A protein surface crowded with arginine and lysine poses a problem of compensation: a partner that strips water from those charges must replace it with contacts of its own, while also fitting the nonpolar groups between them. This site on an alphaproteobacterial RNA 2',3'-cyclic phosphodiesterase presented such a surface, with strands of mixed character bordered by arginine-rich loops.

Target sequence: MRTFIALDLPEETREQLSDLQGLLRVGRHVPEENLHLTLSFLGEQPLPALEALHEVLCDLPPREVVLRLSGLDILGSRQPKLLFIRAERSGPLAALRREVLTAVRLAGIELPRTRFRPHVTLARFSRDMEERDAAHLGRFLQTHGDRALPEVVAEQVTLYQSVLREDGARYDPLASYPLVPMAGET

Starting minibinder, 88 residues: GLEELAKMSDEEVLEYLLKNIEKFTKSEKKEYFGIVEELAPKVKNPGISYIYSQMIDLLGLDPGSAEFYEILEIIELELKKVREKRNQ

Structure prediction before any mutation:
């Protein structure tokens, strides 16, 4: 089962990102419901390992993690492949990621060490871009590249299954772990 | 190994790389980066040639990073399309 652990984005943040995506007329938009901030990619994992991971993640203590999404950028050495918005790598966000990686290790899942570069992917480009489309992307980045969203508090961490489809990946939630008190708490 | 890759078709090389890329050492990634750079412009199938160009980015990323996985998804989707078109 191909899986990853991510921060879910609040509805208002997803709506703001979707509005920004609407100004980009090239590439394939990440669907609003798929917008997320990856904490750890797990790859292919057997069900017993995911069950062990779930038990550890159930004990993840709630905490305040403020997300600051600011600045658009692209990834691709020869041509654009991904467009994303950067997230500030704050102390609380980095600490949350370290605790998630500790849970992964406690579940017996070994991952290579990686640099944490928090971001939210907005669009993918699957083919060579014609000059007209590259010019549009360039103007979009000139106009919106310094875009900053209002601060928002992350609400939960979710363990996702990634299912490969013809039009892209579908992300199915397997379990969620709240970071804030649930409704009805005082 | 390099000798085994020299005997493979372009698609077989891609399948070998994709199967093993998460396990490559830094030395192997550098070596396969050079091989992919050499092979990509020589591939006649446009879909396979495109996937070779994507492998360059994948070989330059840390395995298990979010970026690595995102590029890997692009490659897997394109390879699926190439196989489906060939079977028609």

All structures and effects described here were predicted by computation, and none was checked by experiment. Each design was compared with the baseline, the best binder up to that point.

The first design carried D62E, at a binder loop aspartate that only grazed target T114 and R115. Predicted affinity was essentially unchanged, and the mutation was not kept. The longer glutamate lay against T114 and hydrogen-bonded to the R115 backbone, but binder E73 lost its bond to target S162, possibly offsetting the gain.

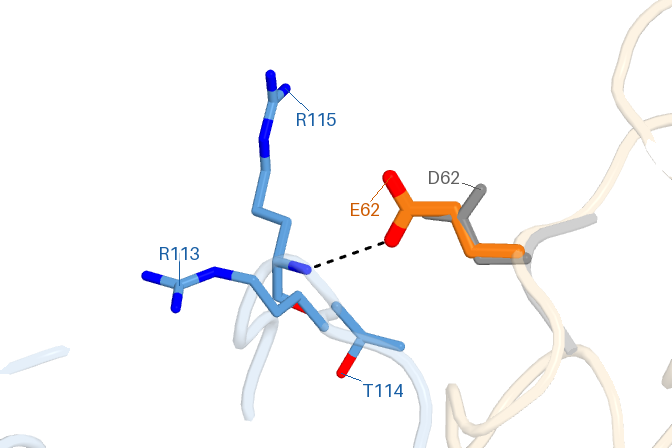
D62E near target T114 and R115, with the old side chain gray, the new one orange and target residues blue. Dashes in these pictures mark polar contacts in a single prediction; the text follows the consensus of the predictions, so the two can differ.

I56M replaced a helix 4 isoleucine resting on target R78. The design scored level with the baseline. Methionine met the same arginine, suggesting that either nonpolar shape could serve.

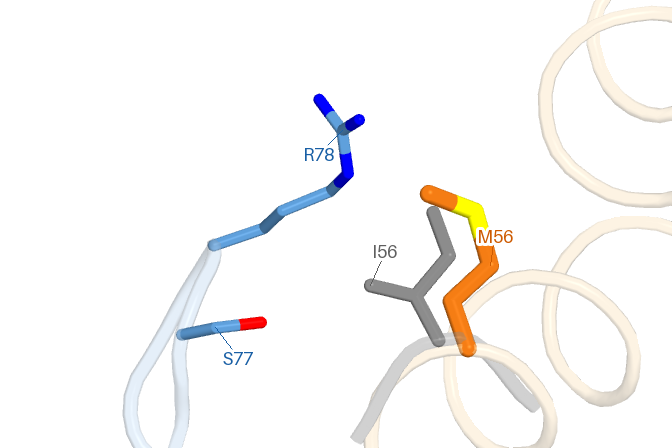
I56M beside target S77 and R78.

In helix 5, Y69Q replaced a tyrosine that touched target R2 and F41 and hydrogen-bonded to S162. Predicted affinity fell. The complex could not be modelled reliably, but loss of the aromatic surface facing F41 was a plausible cause.

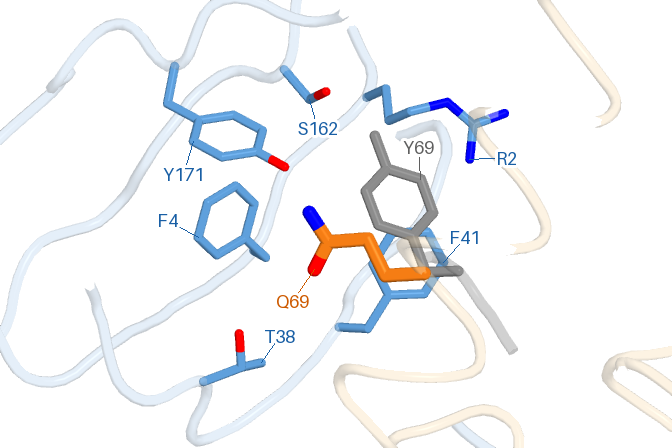
Y69Q among target R2, F41 and S162.

The next design combined P63E and E73Q. The loop proline had brushed target P112 and T114; the helix 5 glutamate had paired with target R124, hydrogen-bonded to S162 and Y171, and touched A169. The combination was computed to be unfavorable. No dependable binding geometry emerged, and this design alone could not assign the loss to either mutation.

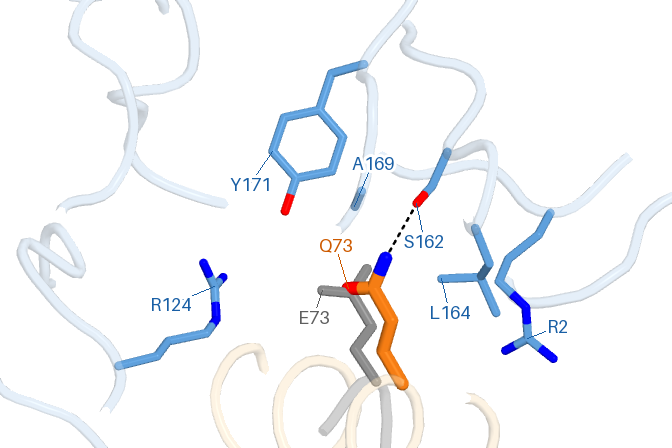
E73Q among target R124, S162, A169 and Y171.

I56L again altered the isoleucine lying against target R78. It was computed to be neutral. Leucine preserved the contact, so the position of the side-chain branch seemed unimportant.

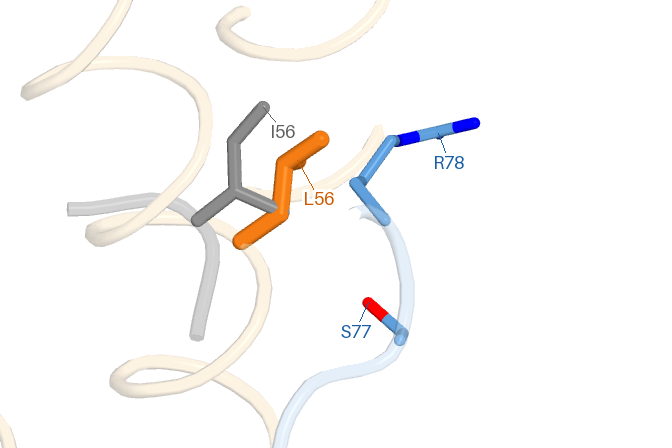
I56L beside target S77 and R78.

L77E put an acid in place of a helix 5 leucine that contacted target L164 and G168. Predicted affinity rose, and this design became the baseline. The glutamate formed salt bridges with target R28 and R124, while binder E84 no longer sat close to the like-charged target E166. Better charge complementarity probably accounted for the gain.

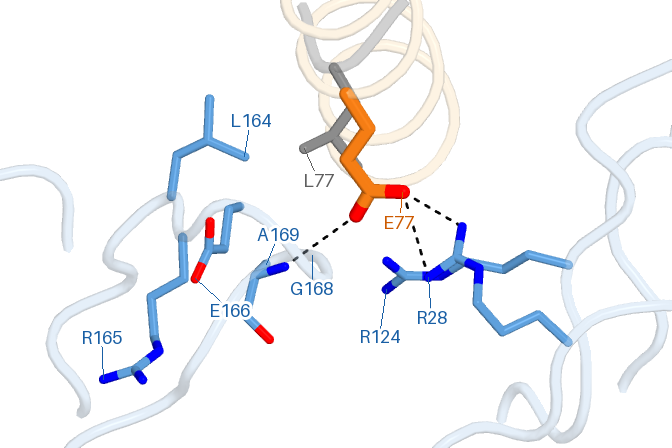
L77E among target R28, R124, L164 and G168.

Y69F removed the hydroxyl from a tyrosine that, in this baseline, simply leaned on target F41. Predicted affinity held steady. Phenylalanine retained that contact and reached target G43. Together with Y69Q, this implied that the ring mattered more than the hydroxyl.

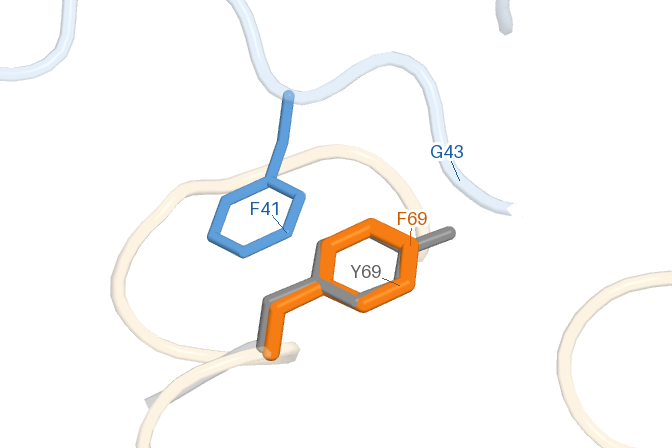
Y69F beside target F41 and G43.

E70W replaced a helix 5 glutamate that touched target L82 and hydrogen-bonded to H119 and T121. The mutation was expected to reduce affinity sharply, and the binder could no longer be placed with confidence. A bulky indole probably could neither fit this polar recess nor accept hydrogen bonds as the carboxylate had.

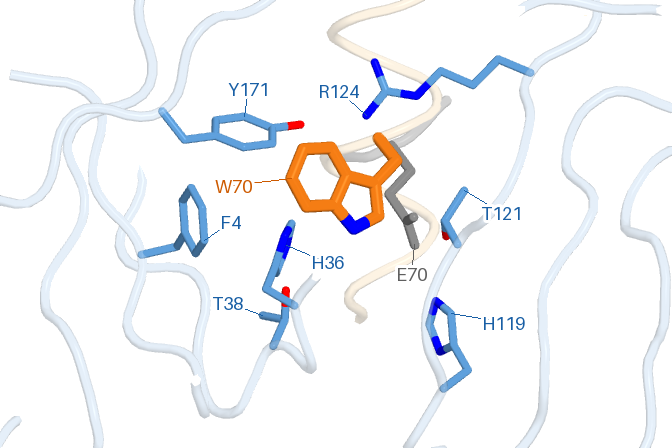
E70W laid onto the earlier design's pose, near target H119, T121 and R124.

D62T changed the loop aspartate, which now rested against target T114. The design scored below the baseline. Threonine made only glancing contact with target R113 and T114, suggesting that a short, branched, uncharged side chain suited this basic loop poorly.

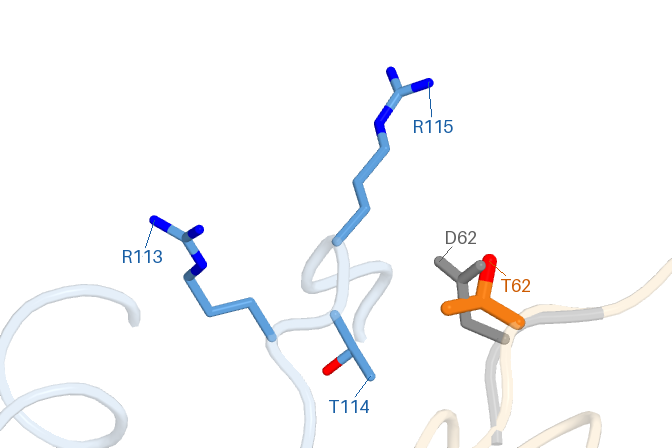
D62T near target R113, T114 and R115.

Q54A shortened a helix 4 glutamine that lay against target K81. The mutation was computed to be favorable and was carried forward with L77E. Alanine still touched K81, now joined by binder Y50 and I74. Binder L61 also reached target L75, while binder E67 lost contact with target L75 and H119. The smaller side chain may have let its neighbors close around the lysine.

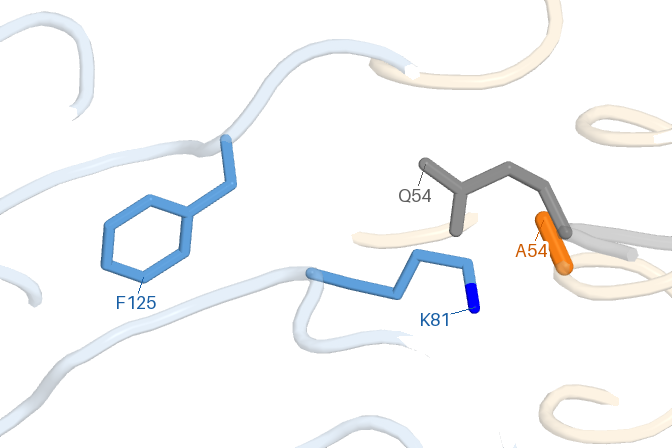
Q54A beside target K81 and F125.

L61Y enlarged the loop leucine touching target L75. The design scored about the same as the baseline. Tyrosine kept the contact, and changes elsewhere may have cancelled: binder Y50 bonded to the backbone of target P80 and binder E67 regained its packing, but binder I71 lost target K81 and L82.

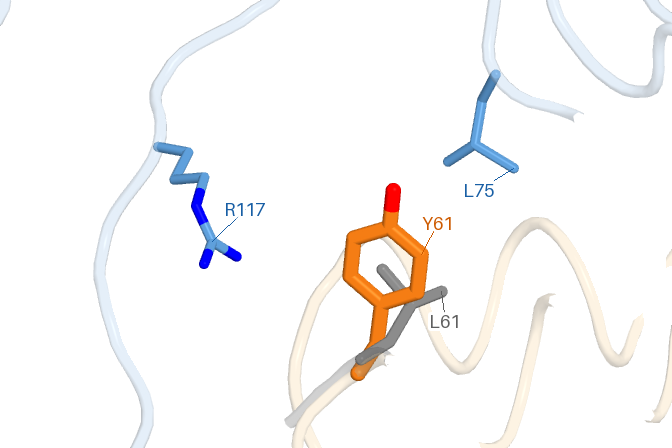
L61Y near target L75 and R117.

I74E introduced a charge where a helix 5 isoleucine had met target K81 and L82. Predicted affinity hardly moved. The glutamate formed salt bridges with target R28 and R124, but these apparently only repaid the lost nonpolar packing and the cost of desolvating another acid.

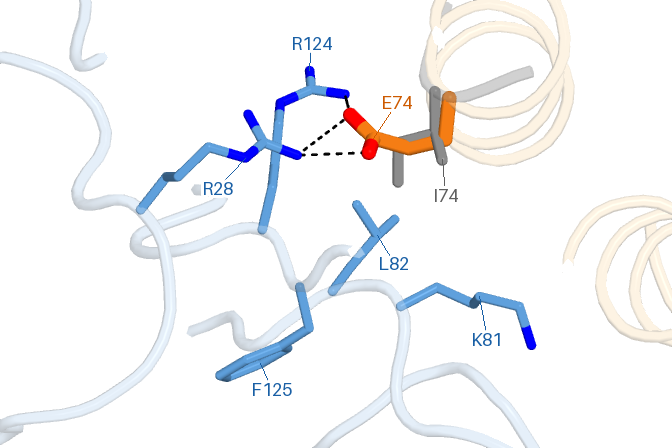
I74E among target R28, K81, L82 and R124.

E70D and E73V were made together. The first glutamate had contacted target L82, H119 and T121, and the second had bonded to target R124 and Y171. The pair was expected to reduce affinity. Aspartate kept L82 and T121 and paired with R124, but lost the hydrogen bond to H119; valine merely touched target A169. Binder D62 also lost its bonds to target R115. Shorter reach at position 70 was a plausible cause, although neither mutation was isolated.

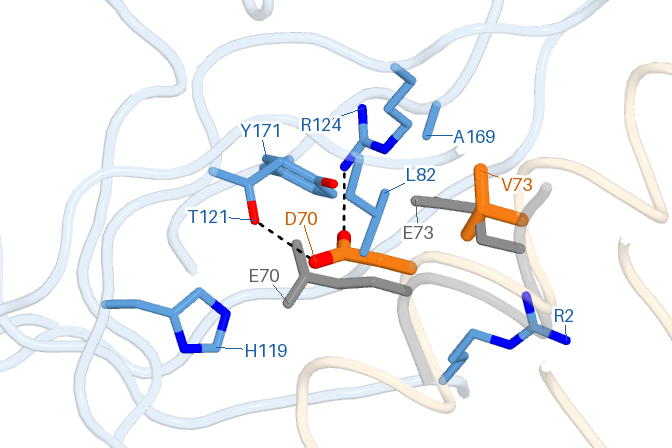
E70D and E73V among target H119, T121, R124 and Y171.

P63E, this time alone, replaced the proline at the fringe of target P112 and T114. It was computed to be neutral, and glutamate remained just as peripheral. This pointed toward E73Q in the earlier pairing, though only tentatively, because the baseline had since changed.

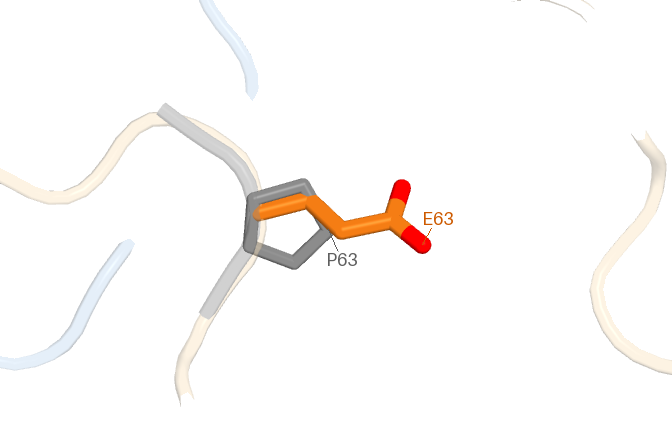
P63E, with no target residue close enough to be drawn.

D62E was then made on the current baseline, where the aspartate touched target T114 and held R115 through a salt bridge and a backbone hydrogen bond. Predicted affinity rose, and the mutation was retained. Glutamate kept the packing and hydrogen bond but lost the salt bridge, while binder E67 regained target L75 and H119, and binder K85 no longer crowded target R127. Local contacts did not explain the gain; given the earlier neutral result, it probably depended on the surrounding interface.

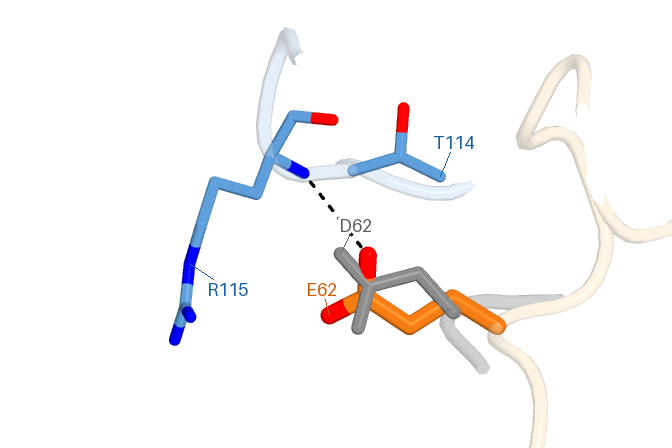
D62E beside target T114 and R115.

E73F replaced the glutamate bonded to target R124, S162 and Y171. The design scored on a par with the baseline, although phenylalanine only skimmed target R2 and R124. The contacts left this tolerance unexplained, but the polar network was apparently dispensable in this background.

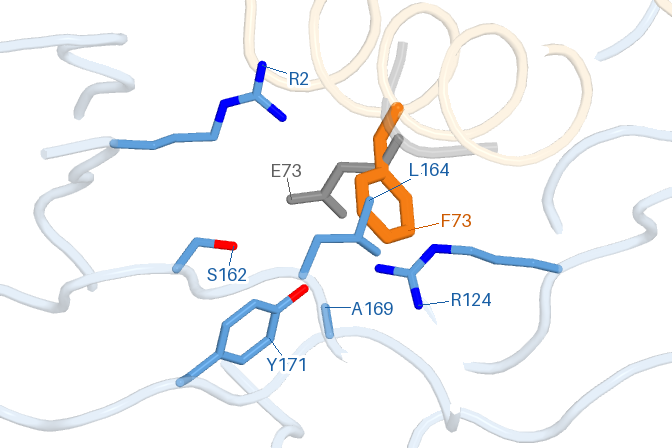
E73F among target R2, R124, S162 and Y171.

E67I exchanged a helix 5 glutamate lying across target L75 and H119. No appreciable change in affinity was predicted. Isoleucine covered the same residues, suggesting that this contact did not rely on charge.

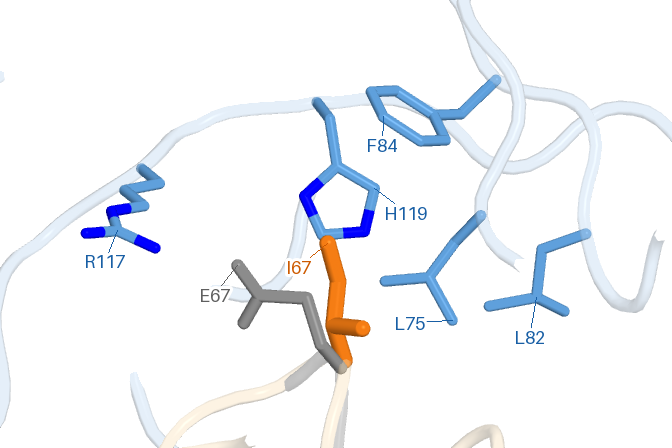
E67I near target L75 and H119.

A40I in helix 3 and K85E in helix 5 changed two residues that had no persistent target contact. The pair was expected to enhance affinity, and both were kept. The isoleucine and binder S53 settled against target R78, while the new glutamate and binder E78 formed salt bridges with target R127, E78 giving up target S126. Added packing, better charge pairing or both could have contributed.

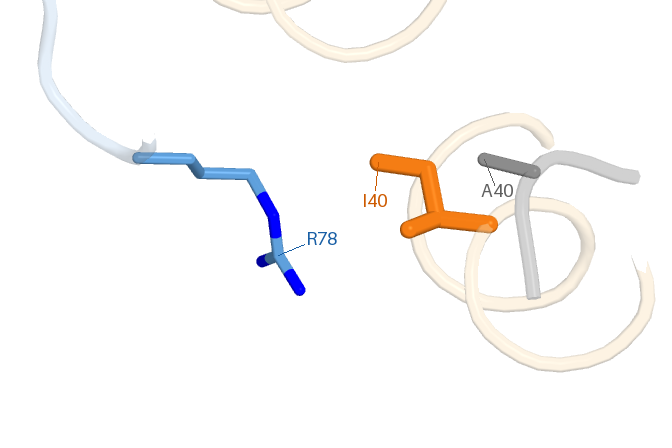
A40I beside target R78.

This last design was the best overall. It carried A40I, Q54A, D62E, L77E and K85E, scored far above the starting binder, and had a confidently modelled interface.

Final sequence: GLEELAKMSDEEVLEYLLKNIEKFTKSEKKEYFGIVEELIPKVKNPGISYIYSAMIDLLGLEPGSAEFYEILEIIEEELKKVREERNQ

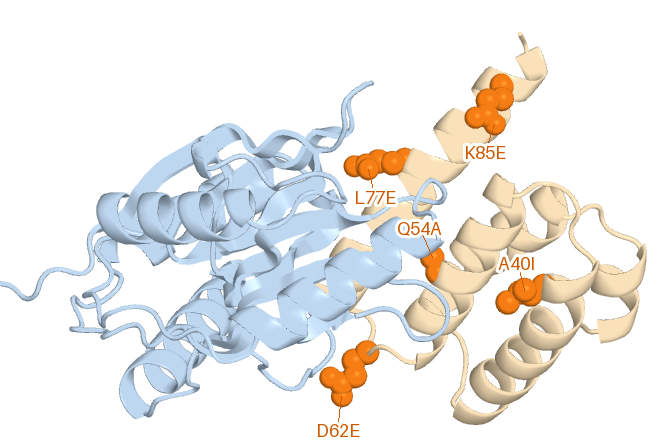
The final complex, with the target pale blue, the binder pale orange and side chains that differ from the start as orange spheres.

The predictions favored a binder anchored through helix 5, with glutamate at position 70 reaching target H119 and T121 and an aromatic ring at 69 against target F41. They also favored glutamate at binder 77, although its arginine salt bridges gave way in the final model to contacts with target L164, G168 and the A169 backbone. Around this core, the preferred binder had a small residue at 54 beside target K81, an acid at 62 along target T114 and R115 (glutamate in the later background), and, assessed only as a pair, isoleucine at 40 and glutamate at 85 facing target R78 and R127. Binder Y50, D57 and I71 also supported the interface but were never varied.

Binder positions 56, 61, 63, 67 and 74 tolerated the single mutations tried without predicted benefit, and 73 gave mixed evidence. The changes to avoid were tryptophan at 70 above all, loss of the ring at 69, threonine at 62, and the pairs E70D with E73V and P63E with E73Q. Acids suited this basic site at particular positions, but a new salt bridge alone did not ensure higher predicted affinity.